A nanobody against an acyl carrier protein

A lone tryptophan sits in a loop of the target, an acyl carrier protein from Eubacteriales, on a surface that mixes oily side chains with backbone groups open to hydrogen bonding. All structures and binding outcomes here are computed, and none has been measured.

Target: MEEKNIEFHRDRVYDTLKNIFMQRFSIDIVQQEGKFLDKHLLGWDIGLSARDLLYLYFDIEKEFGVTIPEDDIAEGKFTTFNNIVEMLCNIFEKSSKEAV

Starting nanobody: EVQLQASGGGLVQAGGSLRLSCAASGRTSDLANMAWFRQAPGKEREFVTAIVLRSGITSYTDSVKGRFTISRDNAKNTVYLEMNSLKPEDTAVYYCATDSRGGGLTRRPVEEYDYWGQGTQVTVSS

Folding the sequences together gives this model.
């Protein structure tokens, strides 16, 4: 079987991540016309804890089949819904290039 | 130090509606989240819905999404649960719960809530 040349489109990353928030936290994160998509997950508006972020981290690695680079965490990419979508899209863009 | 009073339960026919209230009193200034749980006879207490009091972000378990709406009145330190399109499987004692420190949205273990109300019975007949 040939290596799959599947690239996660931003829409698919977005929808998968939305479903992770629903399954883990019972939150429709896109509620209220997307008001919370750029809010810091640990901030007052959403109020996730460090423990919640750890669960989210493992769920993301499992569902997307990726290893999140430590540099992405250190650079603060794991902070808002939209930042995580962008981070994941960049990871898949790199993976698609390597598969070619 | 925080007392929660849940009210508004009752007997209703399937398809009907009820509105529950959870009023907080005592040291309410630091409350961050309020949640509703429910427990049917012989079953574990399960999460239903929650709201972050400051921002209004909400969460709902799948079985009630679209039928139940949580809301808040911060001036009265009260949250409400509007329950529509009620089903016999919604029959349970409904408990409100809260914690006094930020952090943690919504679907938390029951052990992490600091204060609990006494519960209000909701019975949905077929």
């Amino acid at each position: 079987m040939e290596e799959k040349n599947i690239e996660f489109h931003r829409d698919r990353v977005y929808d998968t991540l939305k479903n992770i928030f629903m399954q883990r936290f019972s939150i429709d994160i896109v509620q209220q016309e997307g008001k919370f998509l750029d809010k810091h997950l640990l901030g007052w508006d959403i109020g996730l804890s460090a423990r919640d972020l750890l669960y989210l981290y493992f769920d993301i690695e499992k569902e997307f089949g990726v290893t999140i680079p430590e540099d992405d965490i250190a650079e603060g990419k794991f902070t808002t819904f939209n930042n995580i979508v962008e981070m994941l899209c960049n990871i898949f863009e790199k993976s698609s290039k390597e598969a070619v | 130090e925080v007392q929660l009073q849940a009210s508004g339960g009752g007997l209703v026919q399937a398809g009907g509606s009820l509105r529950l209230s959870c009023a907080a009193s005592g040291r309410t200034s630091d409350l961050a989240n309020m949640a509703w749980f429910r427990q049917a006879p012989g079953k574990e207490r399960e999460f239903v819905t929650a709201i972050v009091l400051r921002s209004g972000i909400t969460s709902y378990t799948d079985s009630v999404k679209g039928r139940f709406t949580i809301s808040r009145d911060n001036a009265k330190n009260t949250v409400y649960l509007e329950m529509n399109s009620l089903k016999p499987e919604d029959t349970a004692v409904y408990y409100c719960a809260t914690d006094s420190r930020g952090g943690g949205l919504t679907r938390r273990p029951v052990e992490e809530y600091d204060y609990w109300g006494q519960g209000t019975q909701v019975t949905v007949s077929s």

Numbering runs sequentially along each chain, not by an antibody scheme. That tryptophan is target W44. The binder's CDR2 lies along the site from W44 past F36 and Q31 to S26, while CDR3 reaches target I27, I46 and G47. Every mutation is in the binder, and each trial is made from and compared with the baseline, the best design so far.

1. Q: What is the predicted binding outcome of S55Y/S59Y? A: Greatly impaired binding. In the baseline, binder S55 rests against target F36 and D45 and hydrogen-bonds to the D45 backbone, while binder S59 touches target S26. The variant cannot be placed reliably. Two large rings may crowd spaces suited to serine, though neither is tested alone.

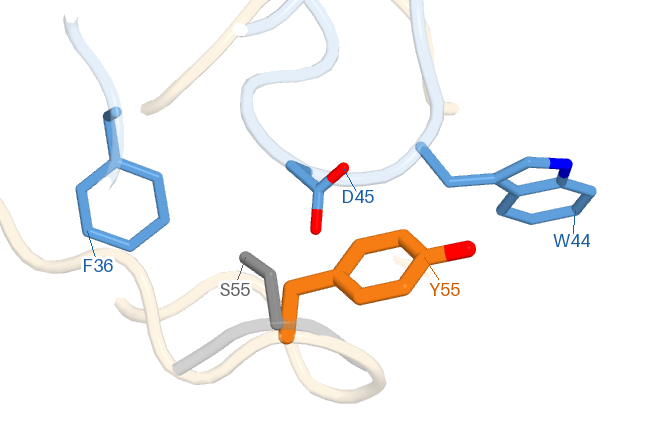
S55Y, laid onto the earlier design's pose near target F36, W44 and D45, with the old side chain gray, the new one orange and target residues blue. In every panel, a dashed line is a polar contact in that particular model; only those that persist from model to model count as bonds in the text.

2. Q: Is R54K/E112G predicted to strengthen or weaken the complex? A: To weaken it sharply. Binder R54 lies against target W44, E112 in CDR3 has no lasting contact, and the variant finds no dependable placement. Lysine keeps the charge but lacks arginine's flat end, which suits an aromatic ring. Glycine might also loosen CDR3.

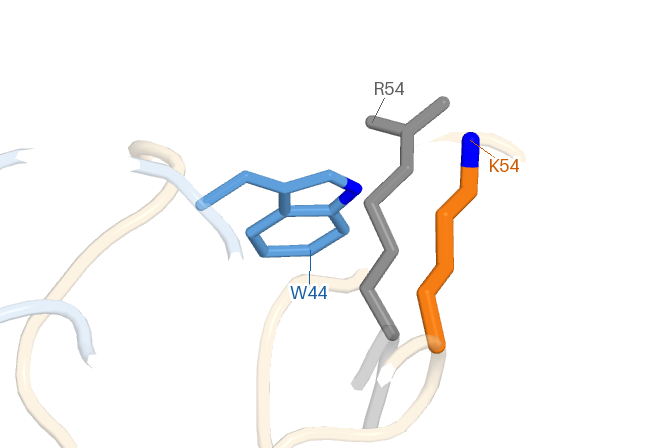
R54K beside target W44.

3. Q: Plainly, should D30S/S55V/D99T help or harm binding? A: It is predicted to harm it badly. Of these binder residues only S55 steadily touches the target, and the variant's position is unresolved. Valine adds a branch and removes the hydroxyl beside target D45, making it a suspect, but the lost aspartates could affect loop shape.

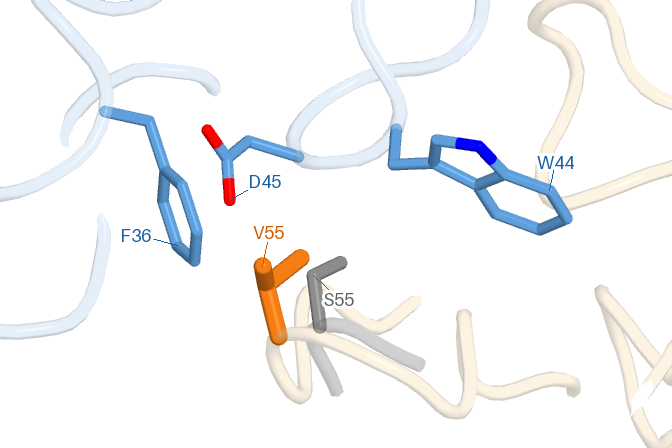
S55V with target F36, W44 and D45.

4. Q: After S55G/S59Q/R107W, is the binder expected to attach better? A: No, about as before, so the baseline stays. G55 gives up serine's contacts with target F36 and D45 but makes a backbone hydrogen bond to K35. Q59 still touches target S26 and bonds to the F25 backbone. W107 loses arginine's faint contacts, and binder Y60 loses its backbone bond to S26. Gains and losses may cancel.

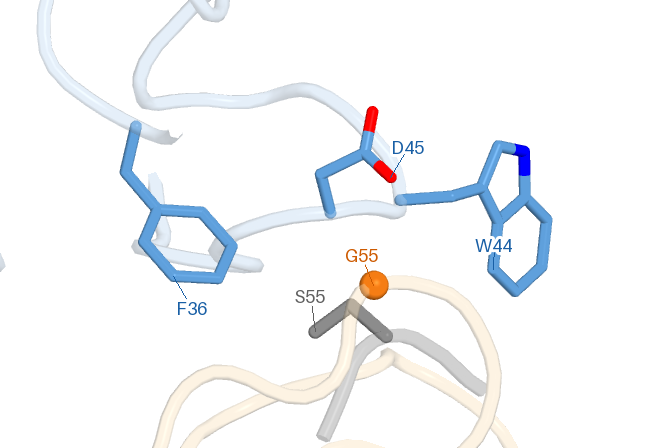
S55G near target F36, W44 and D45.

5. Q: Is I57V/L105I harmful or helpful to the modelled complex? A: Probably harmful. Binder I57 contacts target F36 and I46, whereas the shorter valine keeps only F36. Binder L105 nestles against target I27, I46 and L48 and shares a backbone bond with G47, whereas isoleucine only grazes the area. Both mutations stay hydrophobic, so reach and shape seem to matter too.

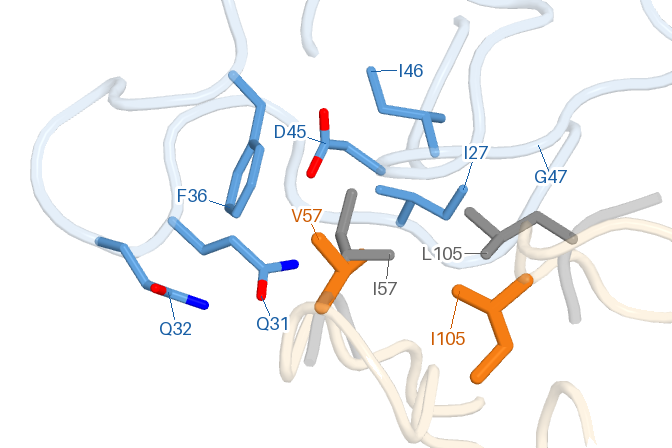
I57V/L105I among target I27, F36, I46 and G47.

6. Q: How does predicted binding fare with V52I/S55T/S59Q? A: It is severely impaired. Binder V52 only skims target W44, D45 and I46, and no trustworthy arrangement emerges for the variant. S59Q appears in the neutral trial 4, which shifts suspicion to the other mutations. Threonine keeps a hydroxyl at 55, but its extra methyl may not fit.

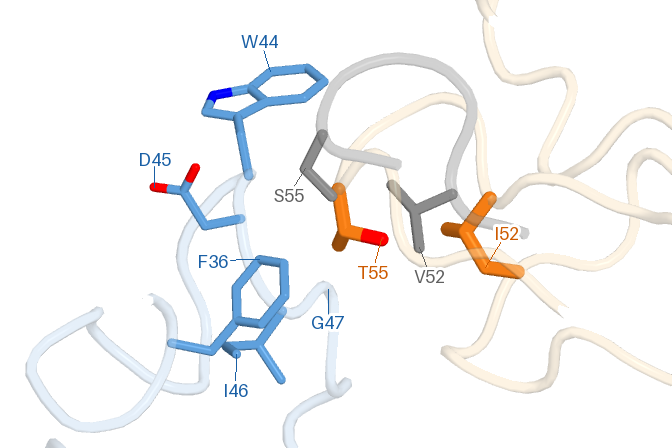
S55T and V52I near target F36, W44, D45 and I46.

7. Q: Does S55V/L105V/E112L strengthen or weaken the modelled complex? A: It weakens it greatly, leaving no reliable placement. Valine at 55 again removes the hydroxyl beside target D45, and valine at 105 may fall short of the oily patch that leucine reaches. Binder E112 has no regular contact to lose. The blame cannot be divided.

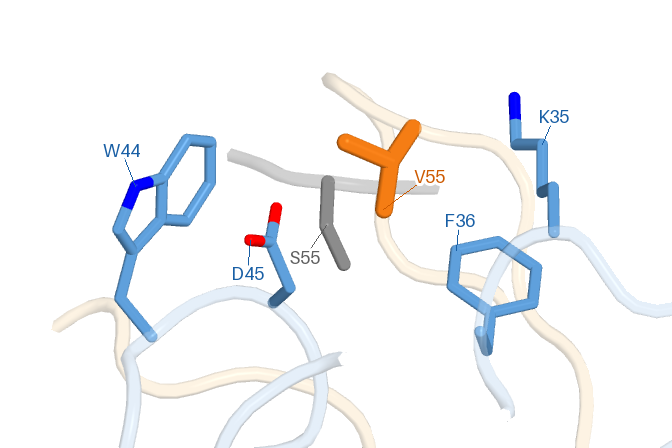
S55V beside target K35, F36, W44 and D45.

8. Q: Is R54I/L105Y/T106V predicted to help or harm binding? A: To harm it. The mutations replace the binder's arginine on target W44, its leucine by I27 and I46, and a threonine that brushes F25 and I27. Where the variant sits is uncertain. Isoleucine may cover the tryptophan poorly, and tyrosine may be too bulky for leucine's place.

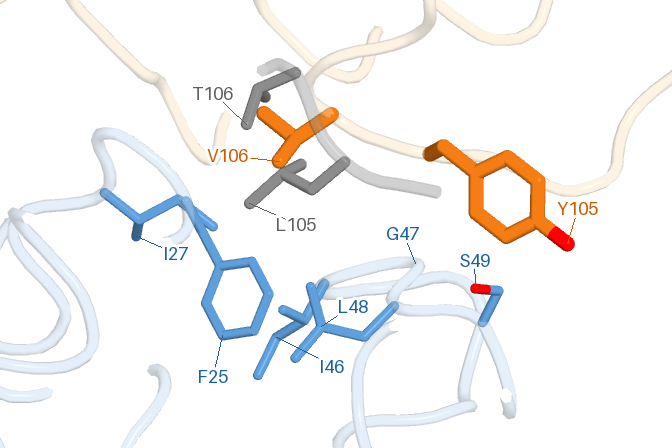
L105Y and T106V near target F25, I27, I46 and L48.

9. Q: With T58A/G104T, should the binder attach better than before? A: No, it is predicted to attach less well. Binder A58 keeps the backbone bond to target Q31 but loses the one made by threonine's hydroxyl. T104 retains glycine's backbone bond to target G47. The missing hydroxyl is the visible cost, though threonine could also strain CDR3.

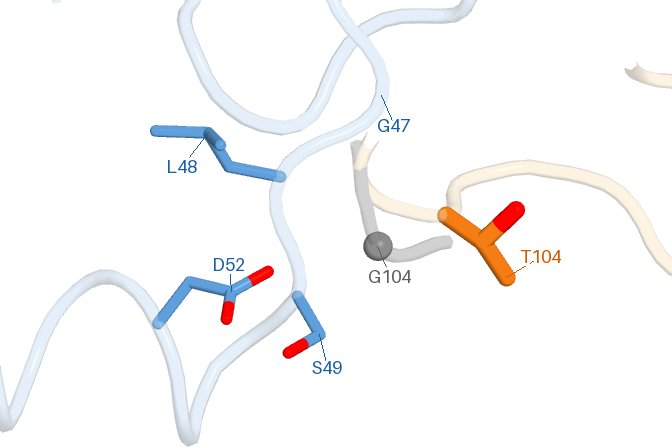
G104T by target G47, L48, S49 and D52.

10. Q: Is V52R/I57L expected to be harmful or helpful to the complex? A: Very helpful, and both mutations enter the baseline. Where valine only skimmed the surface, binder R52 lies against target W44 and I46 and hydrogen-bonds to the W44 backbone. L57 keeps F36 and I46 and adds target I27 and Q31. Arginine's long stem and polar tip seem to suit this mixed surface, and leucine's later branch may fill the oily patch better. Their separate shares are unknown.

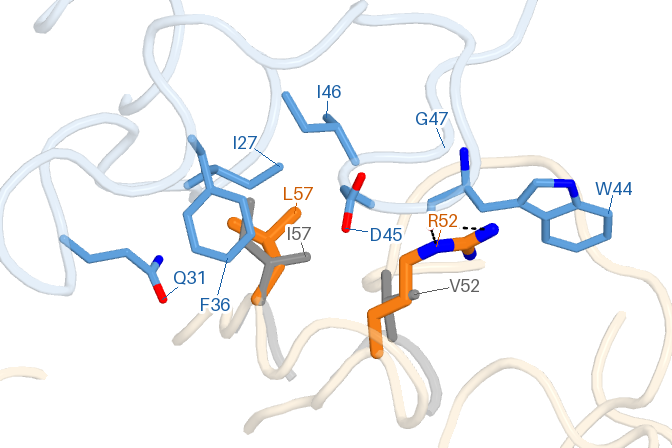
I57L and V52R among target I27, Q31, F36, W44 and I46.

11. Q: What binding outcome is predicted for N33V/S100Y/T106S? A: Improved binding, and all three join the baseline. None of the old residues holds a steady contact. Now Y100 grazes target W44, S106 grazes F25, and V33 in CDR1 stays clear. Binder S59 gains target I27, while G104 loses its backbone bond to G47. These small shifts do not clearly explain the gain.

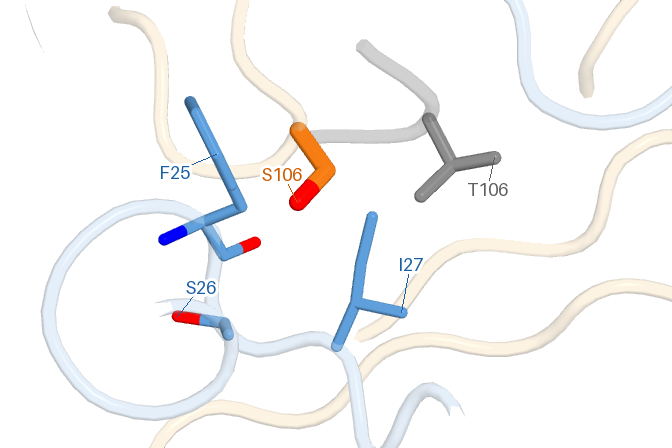
T106S near target F25, S26 and I27.

12. Q: Should S55N/S106E strengthen or weaken the complex? A: It is predicted to weaken it severely, and the variant has no settled position. In the baseline, binder S55 touches target F36 and bonds with both K35 and D45. Asparagine is polar but perhaps too large there, and glutamate brings a charge near the oily target F25.

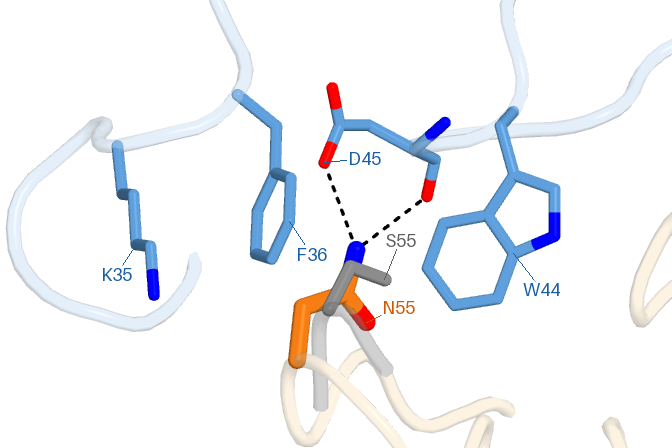
S55N among target K35, F36, W44 and D45.

13. Q: Does L57Q/G104K/S106Y help or harm predicted binding? A: It harms it greatly, with no convincing placement. Glutamine puts a polar amide where binder L57 meets target I27, F36 and I46, a likely mismatch. G104 and S106 touch the target only lightly, but their much larger replacements could disturb CDR3.

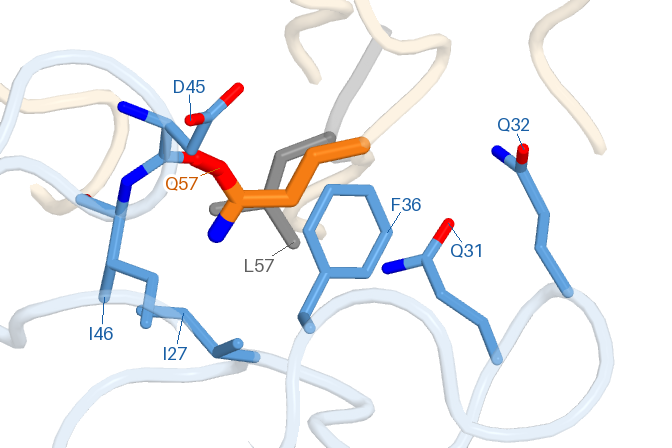
L57Q facing target I27, Q31, F36 and I46.

14. Q: After L57V/S59M/G103L, is the binder expected to attach better? A: No, far less well, and its position becomes unclear. Valine probably cannot span leucine's contacts, in keeping with trial 5. Methionine and leucine also add bulk where binder S59 meets target S26 and I27 and where G103 brushes G47.

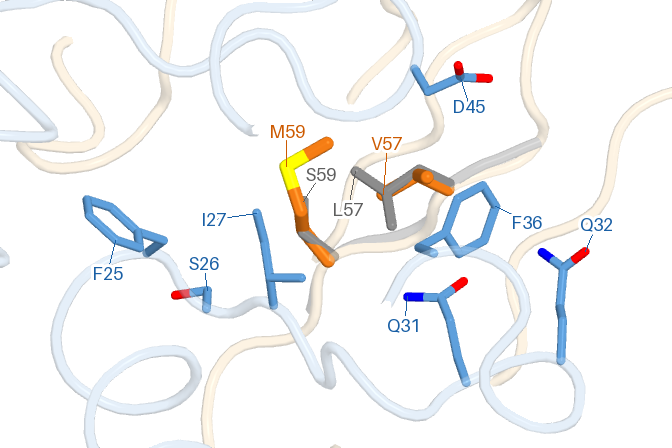
L57V and S59M near target S26, I27, Q31 and F36.

15. Q: Is L57E/T58S/R107Y harmful or helpful to the modelled complex? A: Very harmful, with no credible arrangement. Glutamate at 57 would bury a charge among oily target residues, the likeliest cause. Serine at 58 could in principle keep threonine's bonds to target Q31, and binder R107 has no lasting contact here.

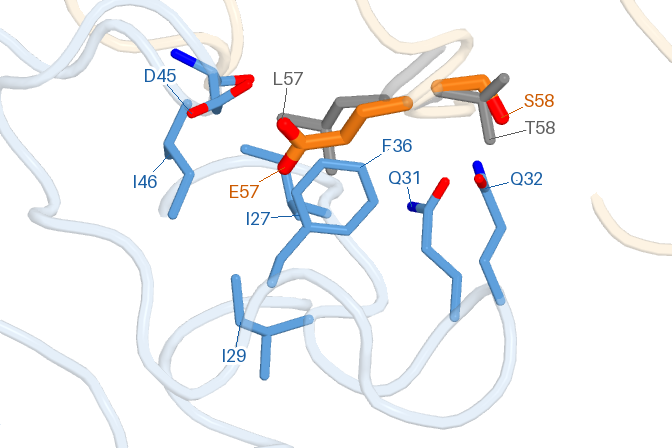
L57E and T58S, laid onto the earlier design's pose near target I27, Q31, F36 and I46.

16. Q: What is the predicted outcome of R52L/S55V/S106T? A: Greatly impaired binding, with the placement in doubt. Leucine cannot make binder R52's hydrogen bond to the target W44 backbone, and valine cannot make S55's to D45. Losing both plausibly matters more than restoring threonine near target F25.

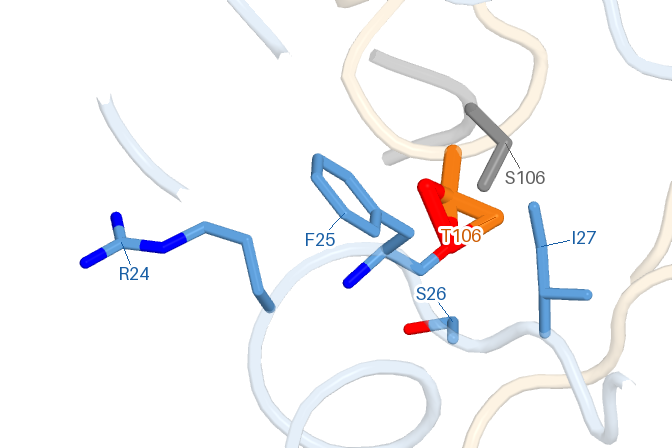
S106T beside target R24, F25, S26 and I27.

The best design comes from trial 11 and carries N33V/V52R/I57L/S100Y/T106S. It is predicted to bind far better than the start, with moderate confidence in its interface.

Final nanobody: EVQLQASGGGLVQAGGSLRLSCAASGRTSDLAVMAWFRQAPGKEREFVTAIRLRSGLTSYTDSVKGRFTISRDNAKNTVYLEMNSLKPEDTAVYYCATDYRGGGLSRRPVEEYDYWGQGTQVTVSS

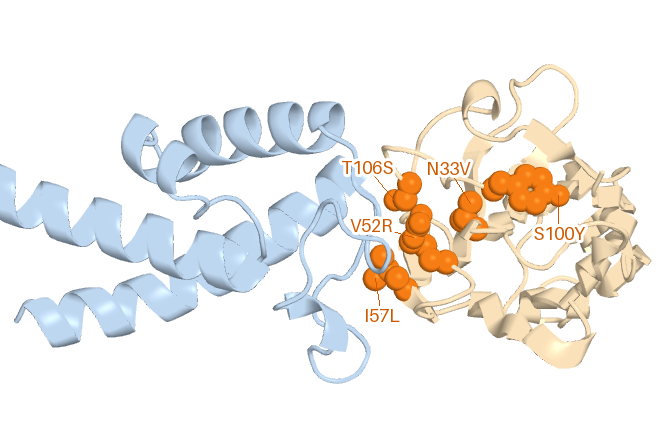
The whole final complex, with the target pale blue, the binder pale orange and side chains that differ from the start as orange spheres.

What does this target want from a binder? The predictions favor an interface carried mainly by CDR2. Arginine at 52 reaches the target W44 backbone and I46, while binder R54 and A32 lie against W44. Position 55 seems to need a very small residue, with serine bonding to target D45 and glycine tolerated in one combination. Leucine at 57 covers target I27, F36 and I46, and threonine at 58 bonds to Q31. Binder G56 and Y60 add backbone bonds to target Q32 and S26, with S59 resting on S26 and I27. In CDR3, leucine is favored at 105, where it now touches target F25 and makes a backbone bond to target D52.

The predictions disfavor anything larger than serine at 55, shorter or polar residues at 57, and the replacements tried for R54 and L105. Because every trial combines mutations, each of these preferences is an inference.